The surface covered by this antibody Fv combined helices and loops, with acidic side chains lying beside a hydrophobic patch. It belonged to an acyl carrier protein from Alphaproteobacteria. All structures and binding effects here were model predictions, and experiments might show otherwise.

Target: MASVKEIVLGAIKDINEDLDMEQFANPTDETPLYGDESELDSLSLVMLVGETEARINDEFDKAIVIASEKAMSMRNSPFRSIGALVEFIEGELAEA

Starting design: VH: EVQLQQSGPELVKPGASVKISCKASGYDINDYAINWVKQSPEKSLEWIGEMLPSLGLETYNQNFKAKATLTVDQSSSTAYMQLKSLTSEDSAVYYCARTFVTSDGSYRGALDVWGTGTTVTVSS VL: DIQMTQSPASLSASVGATVTITCRTSENINNYLAWYQQRQGKSPQLLVYAASNLADGVPSRFSGSGSGTQYSLKINSLQSEDVARYYCQHGRGFPYTFGGGTQLEIK

This is the structural model for those sequences.
């Protein structure tokens, strides 16, 4: 059974396959995902969120929504770093 | 017809702020991001930043992070850019422009529709 | 940031000529390059996306080519309505950057 982090990293790897962004060469929880310190564009973020959501729901047999009003209203965006996204998804799975 | 209609020209004094509007029509704004671009009097183009309405996120060029604030009102399909602490170096034509953010990566980063432009003149 | 070096800065050619504008990038942009046309007093318009794909409604006398760090816009059978300023722009991620532009004139 894949972990949330493994699924997020797998989706990042697939999105980055044609882009070859250096920030994702050796990813960590602190690796920027989206924002002023990241090269990841909005198309890539939307694709990443959709792919991650599909894989998470399939792996854990759930129906969580990552692109939600909750995610959009958070003071510290879950899209700022890999670790922030993983933590958000883990929280959503625990509440489902 | 897809259109990005911008607010009219602004003549302002140094130190003032302006807020430029960009009203989108003819498409679903959640399928696109709205970019802002500065065209100097010397005709150079600089990307200012991008608003992604579907996720409520914005990203700024570092050179404009202290200058610009990007917002969107989804109910009116209108994007806004506020420019603050204006100087003569901010005198330019400002464009909004959209890029596609769903499914097909072939359009990645391309600005397929541009707004009508807003001339900002900061008096010396 | 990815630096975009566009050349020439200006060019003048006769109706019917073939002209080429080039764009060199400071690093590989994986063909995420766009070309824009801006006629005097108008907004820019997308001509080419993904290095070689013509945008809808763009005449077939325009073509884009290149890969890696070297890209070109070619205009065959130059027409008087092609008088404009042309820009390249990379879209391989933020920040987006533009070439310095090329002013095309008819002589």

Numbering is sequential along each chain. Antibody residues are marked heavy or light, and all others are the target's.

## Trial 1: Heavy 50 and 108

Asparagine went in place of heavy Glu50, which hydrogen-bonded to Ser42, and tyrosine in place of heavy Arg108, which formed a salt bridge with Asp41 and a hydrogen bond with Ser44. Predicted binding was greatly reduced. No reliable pose emerged, but losing these polar partnerships was a plausible cause.

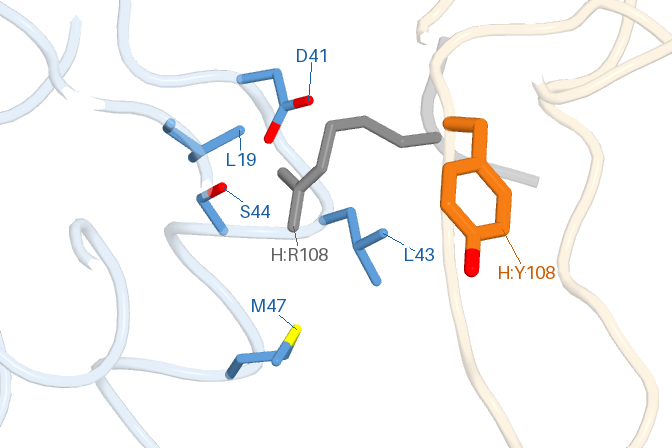
Tyrosine (orange) in place of heavy Arg108 (gray), overlaid on the earlier pose near target Asp41, Leu43 and Ser44 (blue). In every panel, a dashed line is a polar contact in that particular model; some don't hold up in repeat predictions, and the text doesn't count them.

## Trial 2: Light 91 and 92

This trial put tryptophan in place of light Gly91, which grazed Asp41, and serine in place of light Arg92, which brushed Leu19, Met21 and Glu39. The variant was predicted to bind far worse. It could not be placed with confidence; tryptophan may have been too bulky.

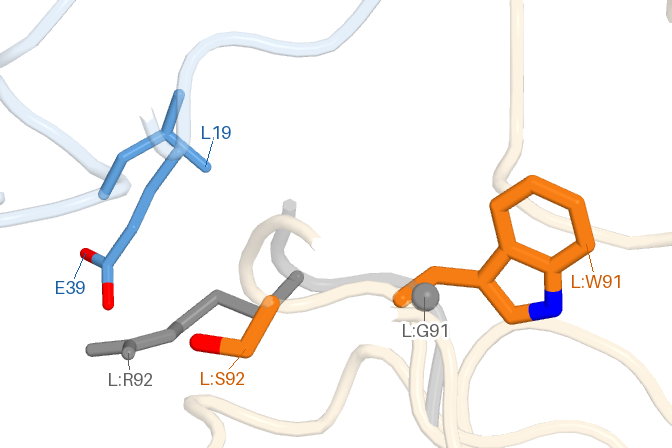
Light Trp91 and Ser92, overlaid on the earlier pose near target Leu19 and Glu39.

## Trial 3: Heavy 59 and light 94

Asparagine was tried in place of heavy Thr59, which hydrogen-bonded to Tyr34, with tyrosine in place of light Phe94, which lay against Tyr34, Leu40 and Asp41. Predicted binding improved, and both were kept.

Light Tyr94 retained those contacts and added hydrogen bonds to Tyr34 and the Ser42 backbone. Heavy Asn59 bonded to the Gly35 backbone, and light Tyr96 to Asp41. This network probably outweighed a lost bond between heavy Tyr60 and Asp36.

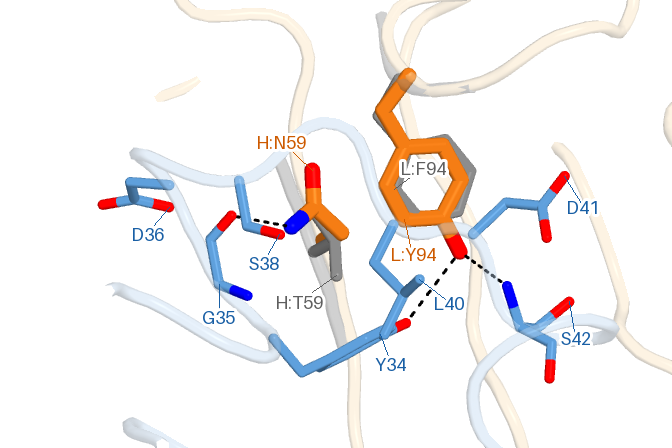
Light Tyr94 and heavy Asn59 with target Tyr34, Gly35 and Ser42.

## Trial 4: Heavy 56 and light 32

Asparagine went in place of heavy Gly56, which skimmed Met72, and phenylalanine in place of light Tyr32, which rested on Leu19. Against the new best design, predicted binding was much reduced.

Heavy Asn56 bonded to the Met72 backbone, but light Phe32 made no lasting contact, and hydrogen bonds to Asp18, Tyr34 and Gly35 disappeared. Those scattered losses likely exceeded the gain.

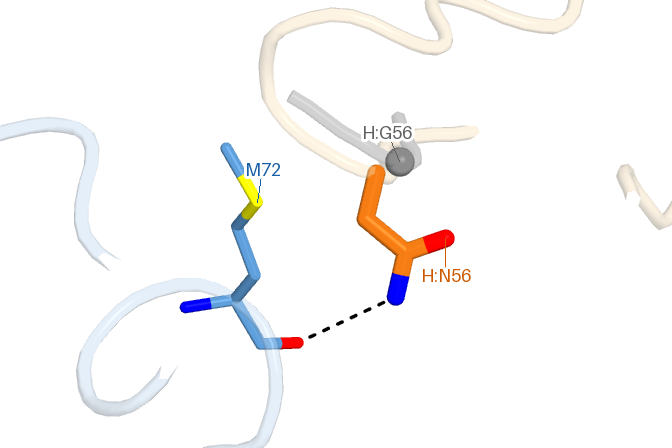
Asparagine in place of heavy Gly56 beside target Met72.

## Trial 5: Heavy 52 and 105

Isoleucine was placed at both heavy Leu52, which contacted Ser42 and Val46, and heavy Gly105, which scarcely reached Leu43. The design was predicted to bind more tightly and became the best design so far.

Heavy Ile52 now met Tyr34 and Ser42, heavy Ile105 reached Met47, and light Tyr32 hydrogen-bonded to Asp18. Burying more hydrophobic surface may have helped, though neither substitution was tested alone.

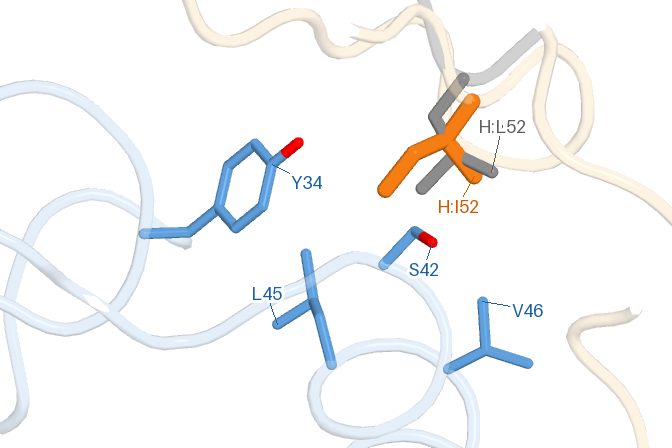
Isoleucine in place of heavy Leu52 among target Tyr34, Ser42, Leu45 and Val46.

## Trial 6: Heavy 57 and 59

Next came isoleucine in place of heavy Leu57, which touched Tyr34 and Phe79, and serine in place of heavy Asn59, which touched Tyr34 and Gly35. The pair was expected to enhance affinity and was carried forward.

Heavy Ile57 added contact with Arg80, while heavy Ser59 stayed against Tyr34. Nearby, heavy Ile52 gained Leu45 and heavy Leu55 gained Val46, suggesting that the whole loop fitted more snugly, although light Tyr96 lost its hydrogen bond.

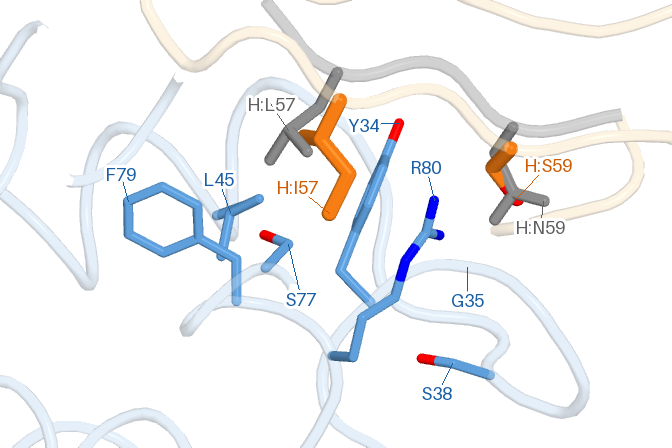
Heavy Ile57 and Ser59 with target Tyr34, Phe79 and Arg80.

## Trial 7: Heavy 50 and 55

Leucine went in place of heavy Glu50, the partner of Ser42, and methionine in place of heavy Leu55, which nestled among Leu45, Val46, Val49, Ala67 and Phe79. This design was predicted to bind far more weakly.

The pose shifted. Heavy Met55 reached Met72 but left Leu45 and Val49, and heavy Leu50 could not supply glutamate's hydrogen bond. Other residues bonded to Ser42 instead, apparently without compensating.

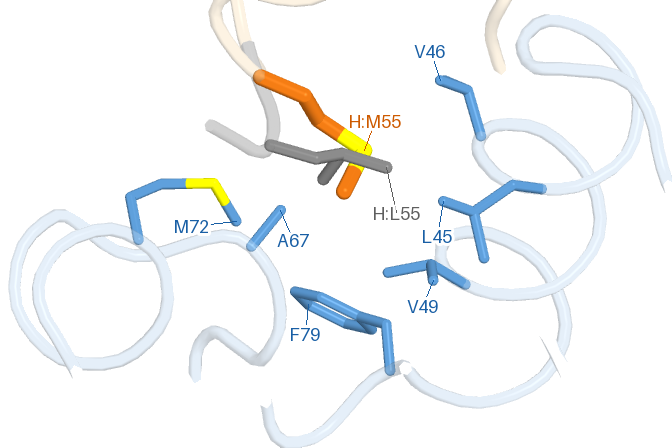
Methionine in place of heavy Leu55 among target Leu45, Val49, Met72 and Phe79.

## Trial 8: Heavy 33 and light 94

The substitutions were leucine in place of heavy Ala33, at the edge of Ser42, and arginine in place of light Tyr94, which engaged Tyr34 and Glu39 through Ser42. They were expected to hurt binding badly. The pose was uncertain, but crowding or loss of the aromatic ring could have outweighed any attraction between arginine and the nearby acids.

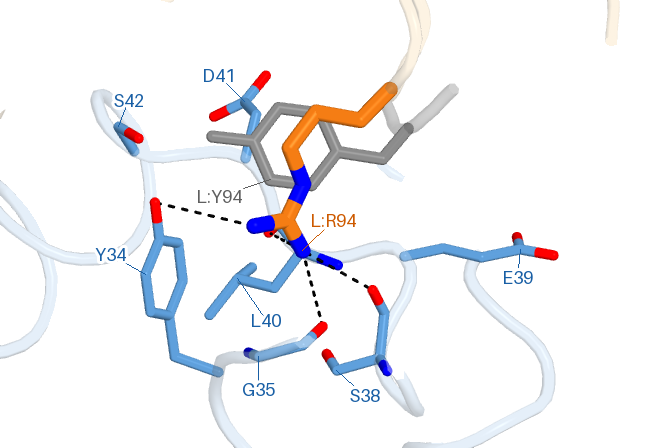
Arginine in place of light Tyr94 near target Tyr34, Glu39 and Asp41.

## Trial 9: Heavy 108 and light 93

Glycine went in place of heavy Arg108, which engaged Leu19, Asp41, Leu43 and Ser44, and asparagine in place of light Gly93, which grazed Glu39 and Asp41. Predicted binding fell sharply.

Light Asn93 hydrogen-bonded to Glu39, but heavy Gly108 hardly reached the target. A new hydrogen bond was probably a poor exchange for arginine's salt bridge and packing.

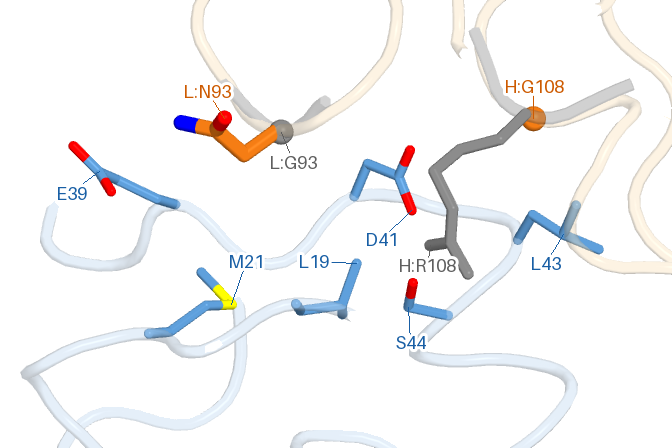
Heavy Gly108 and light Asn93 with target Glu39, Asp41 and Leu43.

## Trial 10: Heavy 59 and light 30

Glycine was tried in place of heavy Ser59, which touched Tyr34, with leucine in place of light Asn30, which bonded to the Asp18 backbone. Predicted binding was essentially unchanged, and neither was kept.

Heavy Gly59 made only glancing contacts, and light Leu30 took over Leu19 from light Tyr32. Gains and losses may have balanced.

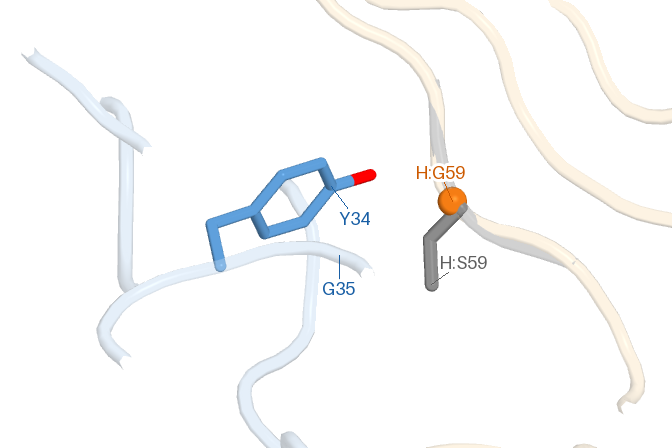
Glycine in place of heavy Ser59 beside target Tyr34 and Gly35.

## Trial 11: Heavy 57 and 59 again

The starting residues returned: leucine in place of heavy Ile57, which touched Tyr34, Phe79 and Arg80, and threonine in place of heavy Ser59, beside Tyr34. This was expected to reduce affinity greatly.

Heavy Thr59 and heavy Tyr60 bonded to Asp36, but the packing gained in trial 6 against Leu45, Val46 and Arg80 vanished. Close fit seemed to matter more than those hydrogen bonds.

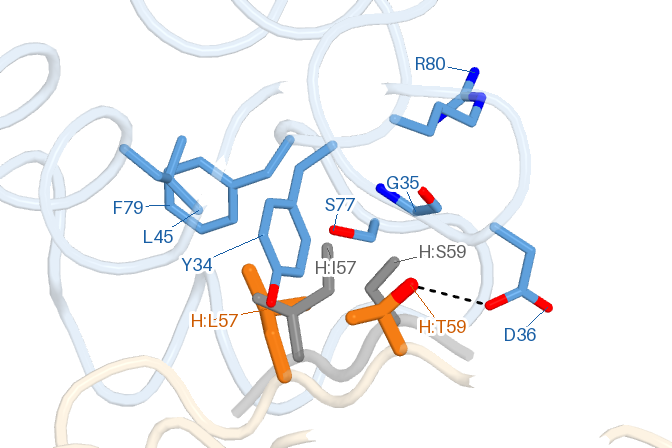
Heavy Leu57 and Thr59 with target Tyr34, Asp36 and Arg80.

## Trial 12: Heavy 107 and light 92

Glycine went in place of heavy Tyr107, which had no persistent target contact, and lysine in place of light Arg92, which by now bonded to the Leu19 backbone. The variant was predicted to bind worse.

Light Lys92 touched Leu19 without that bond. Heavy Gly107 also stayed clear of the target, but may have loosened the loop carrying heavy Arg108.

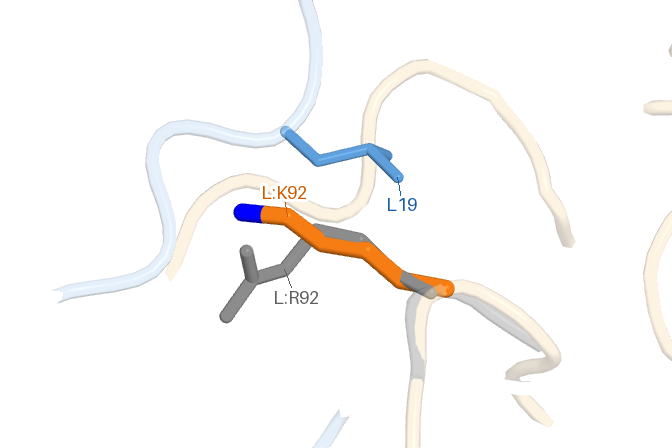
Lysine in place of light Arg92 beside target Leu19.

## Trial 13: Heavy 59 and 100

This trial combined threonine in place of heavy Ser59, against Tyr34, with valine in place of heavy Phe100, which brushed Leu43. Predicted binding was greatly reduced. Without a dependable pose, contacts could not explain why, though trial 11 had shared the threonine.

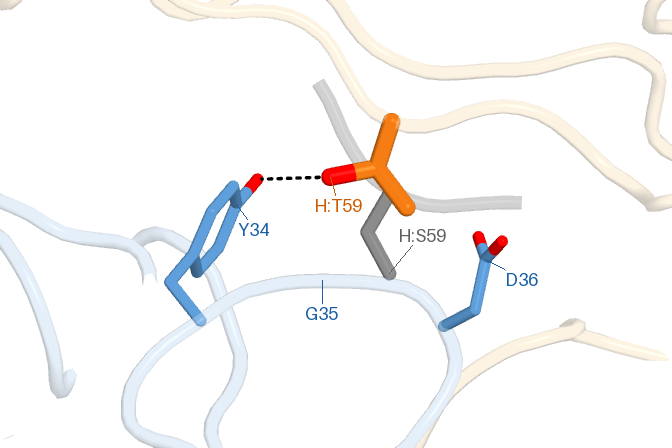
Threonine in place of heavy Ser59 near target Tyr34, Gly35 and Asp36.

## Trial 14: Heavy 52 and 54

Glycine went in place of heavy Ile52, which lay against Tyr34, Ser42 and Leu45, and methionine in place of heavy Ser54, which skirted Val46, Ala67 and Met72. The design was predicted to bind much more weakly.

Heavy Met54 reached Leu45, Val49, Met72 and Phe79, but heavy Gly52 kept little contact and heavy Leu55 lost Val46 and Val49. The new packing apparently could not replace the old.

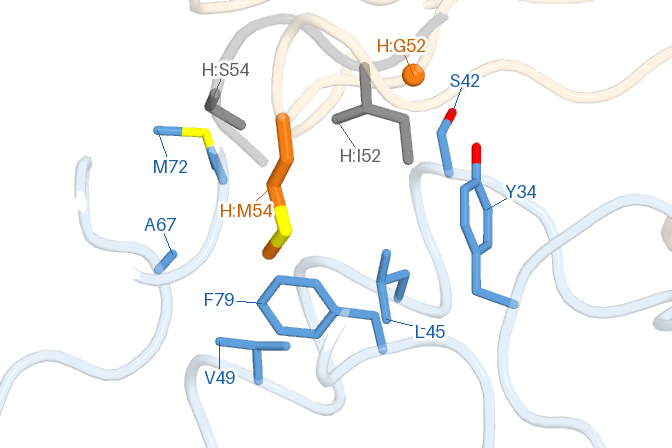
Heavy Met54 and Gly52 with target Tyr34, Leu45, Val49 and Met72.

## Trial 15: Heavy 50 and light 96

Phenylalanine went in place of heavy Glu50, hydrogen-bonded to Ser42, and asparagine in place of light Tyr96, which rested against Asp41. Together they were expected to hurt binding severely. No trustworthy pose resulted; a large nonpolar ring may have been ill suited to the serine hydroxyl.

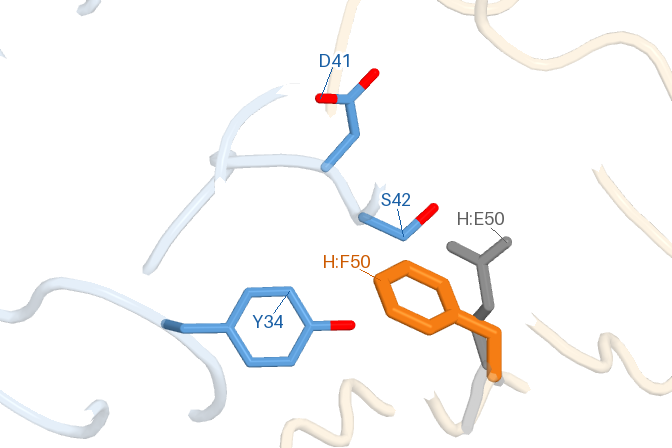
Phenylalanine in place of heavy Glu50, overlaid on the earlier pose near target Tyr34, Asp41 and Ser42.

## The final design and what the target favored

The best design overall came from trial 6 and was predicted to bind far better than the start, with a confidently modelled interface. It carried heavy Ile52, Ile57, Ser59 and Ile105, and light Tyr94.

Final design: VH: EVQLQQSGPELVKPGASVKISCKASGYDINDYAINWVKQSPEKSLEWIGEMIPSLGIESYNQNFKAKATLTVDQSSSTAYMQLKSLTSEDSAVYYCARTFVTSDISYRGALDVWGTGTTVTVSS VL: DIQMTQSPASLSASVGATVTITCRTSENINNYLAWYQQRQGKSPQLLVYAASNLADGVPSRFSGSGSGTQYSLKINSLQSEDVARYYCQHGRGYPYTFGGGTQLEIK

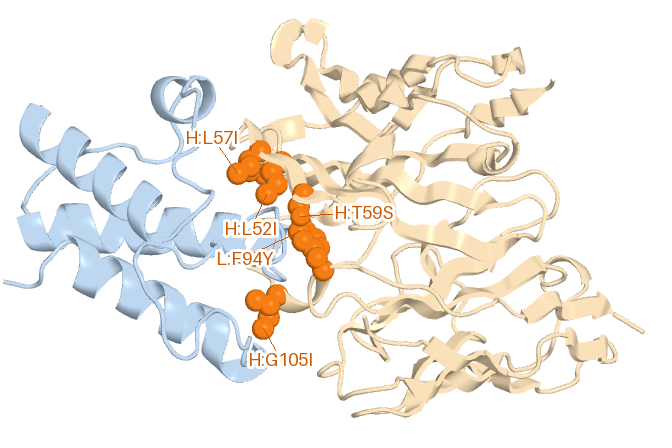
The final complex, with the target pale blue, the binder pale orange and the substituted side chains as orange spheres.

The predictions favored a polar center bordered by close hydrophobic packing, although paired substitutions left individual contributions uncertain. At the center, heavy Arg108 supplied a long, positive side chain for Asp41, heavy Glu50 accepted a hydrogen bond from Ser42, and light Tyr94 offered both a ring and a hydroxyl near Tyr34.

Around them, the favored side chains were branched and aliphatic: heavy Ile52, Leu55 and Ile57 across the target's Tyr34, Leu45, Val49 and Phe79, heavy Val101 against Leu43 and Val46, and heavy Ile105 against Met47. A small residue suited heavy position 59. Salt bridges from heavy Glu58 to Arg80 and heavy Lys65 to Asp36 were present but untested.

The predictions argued against replacing heavy Glu50 or heavy Arg108, removing the ring at light position 94, or adding bulk at heavy 33 or light 91. New contacts generally did not improve predicted binding when they came at the expense of this core.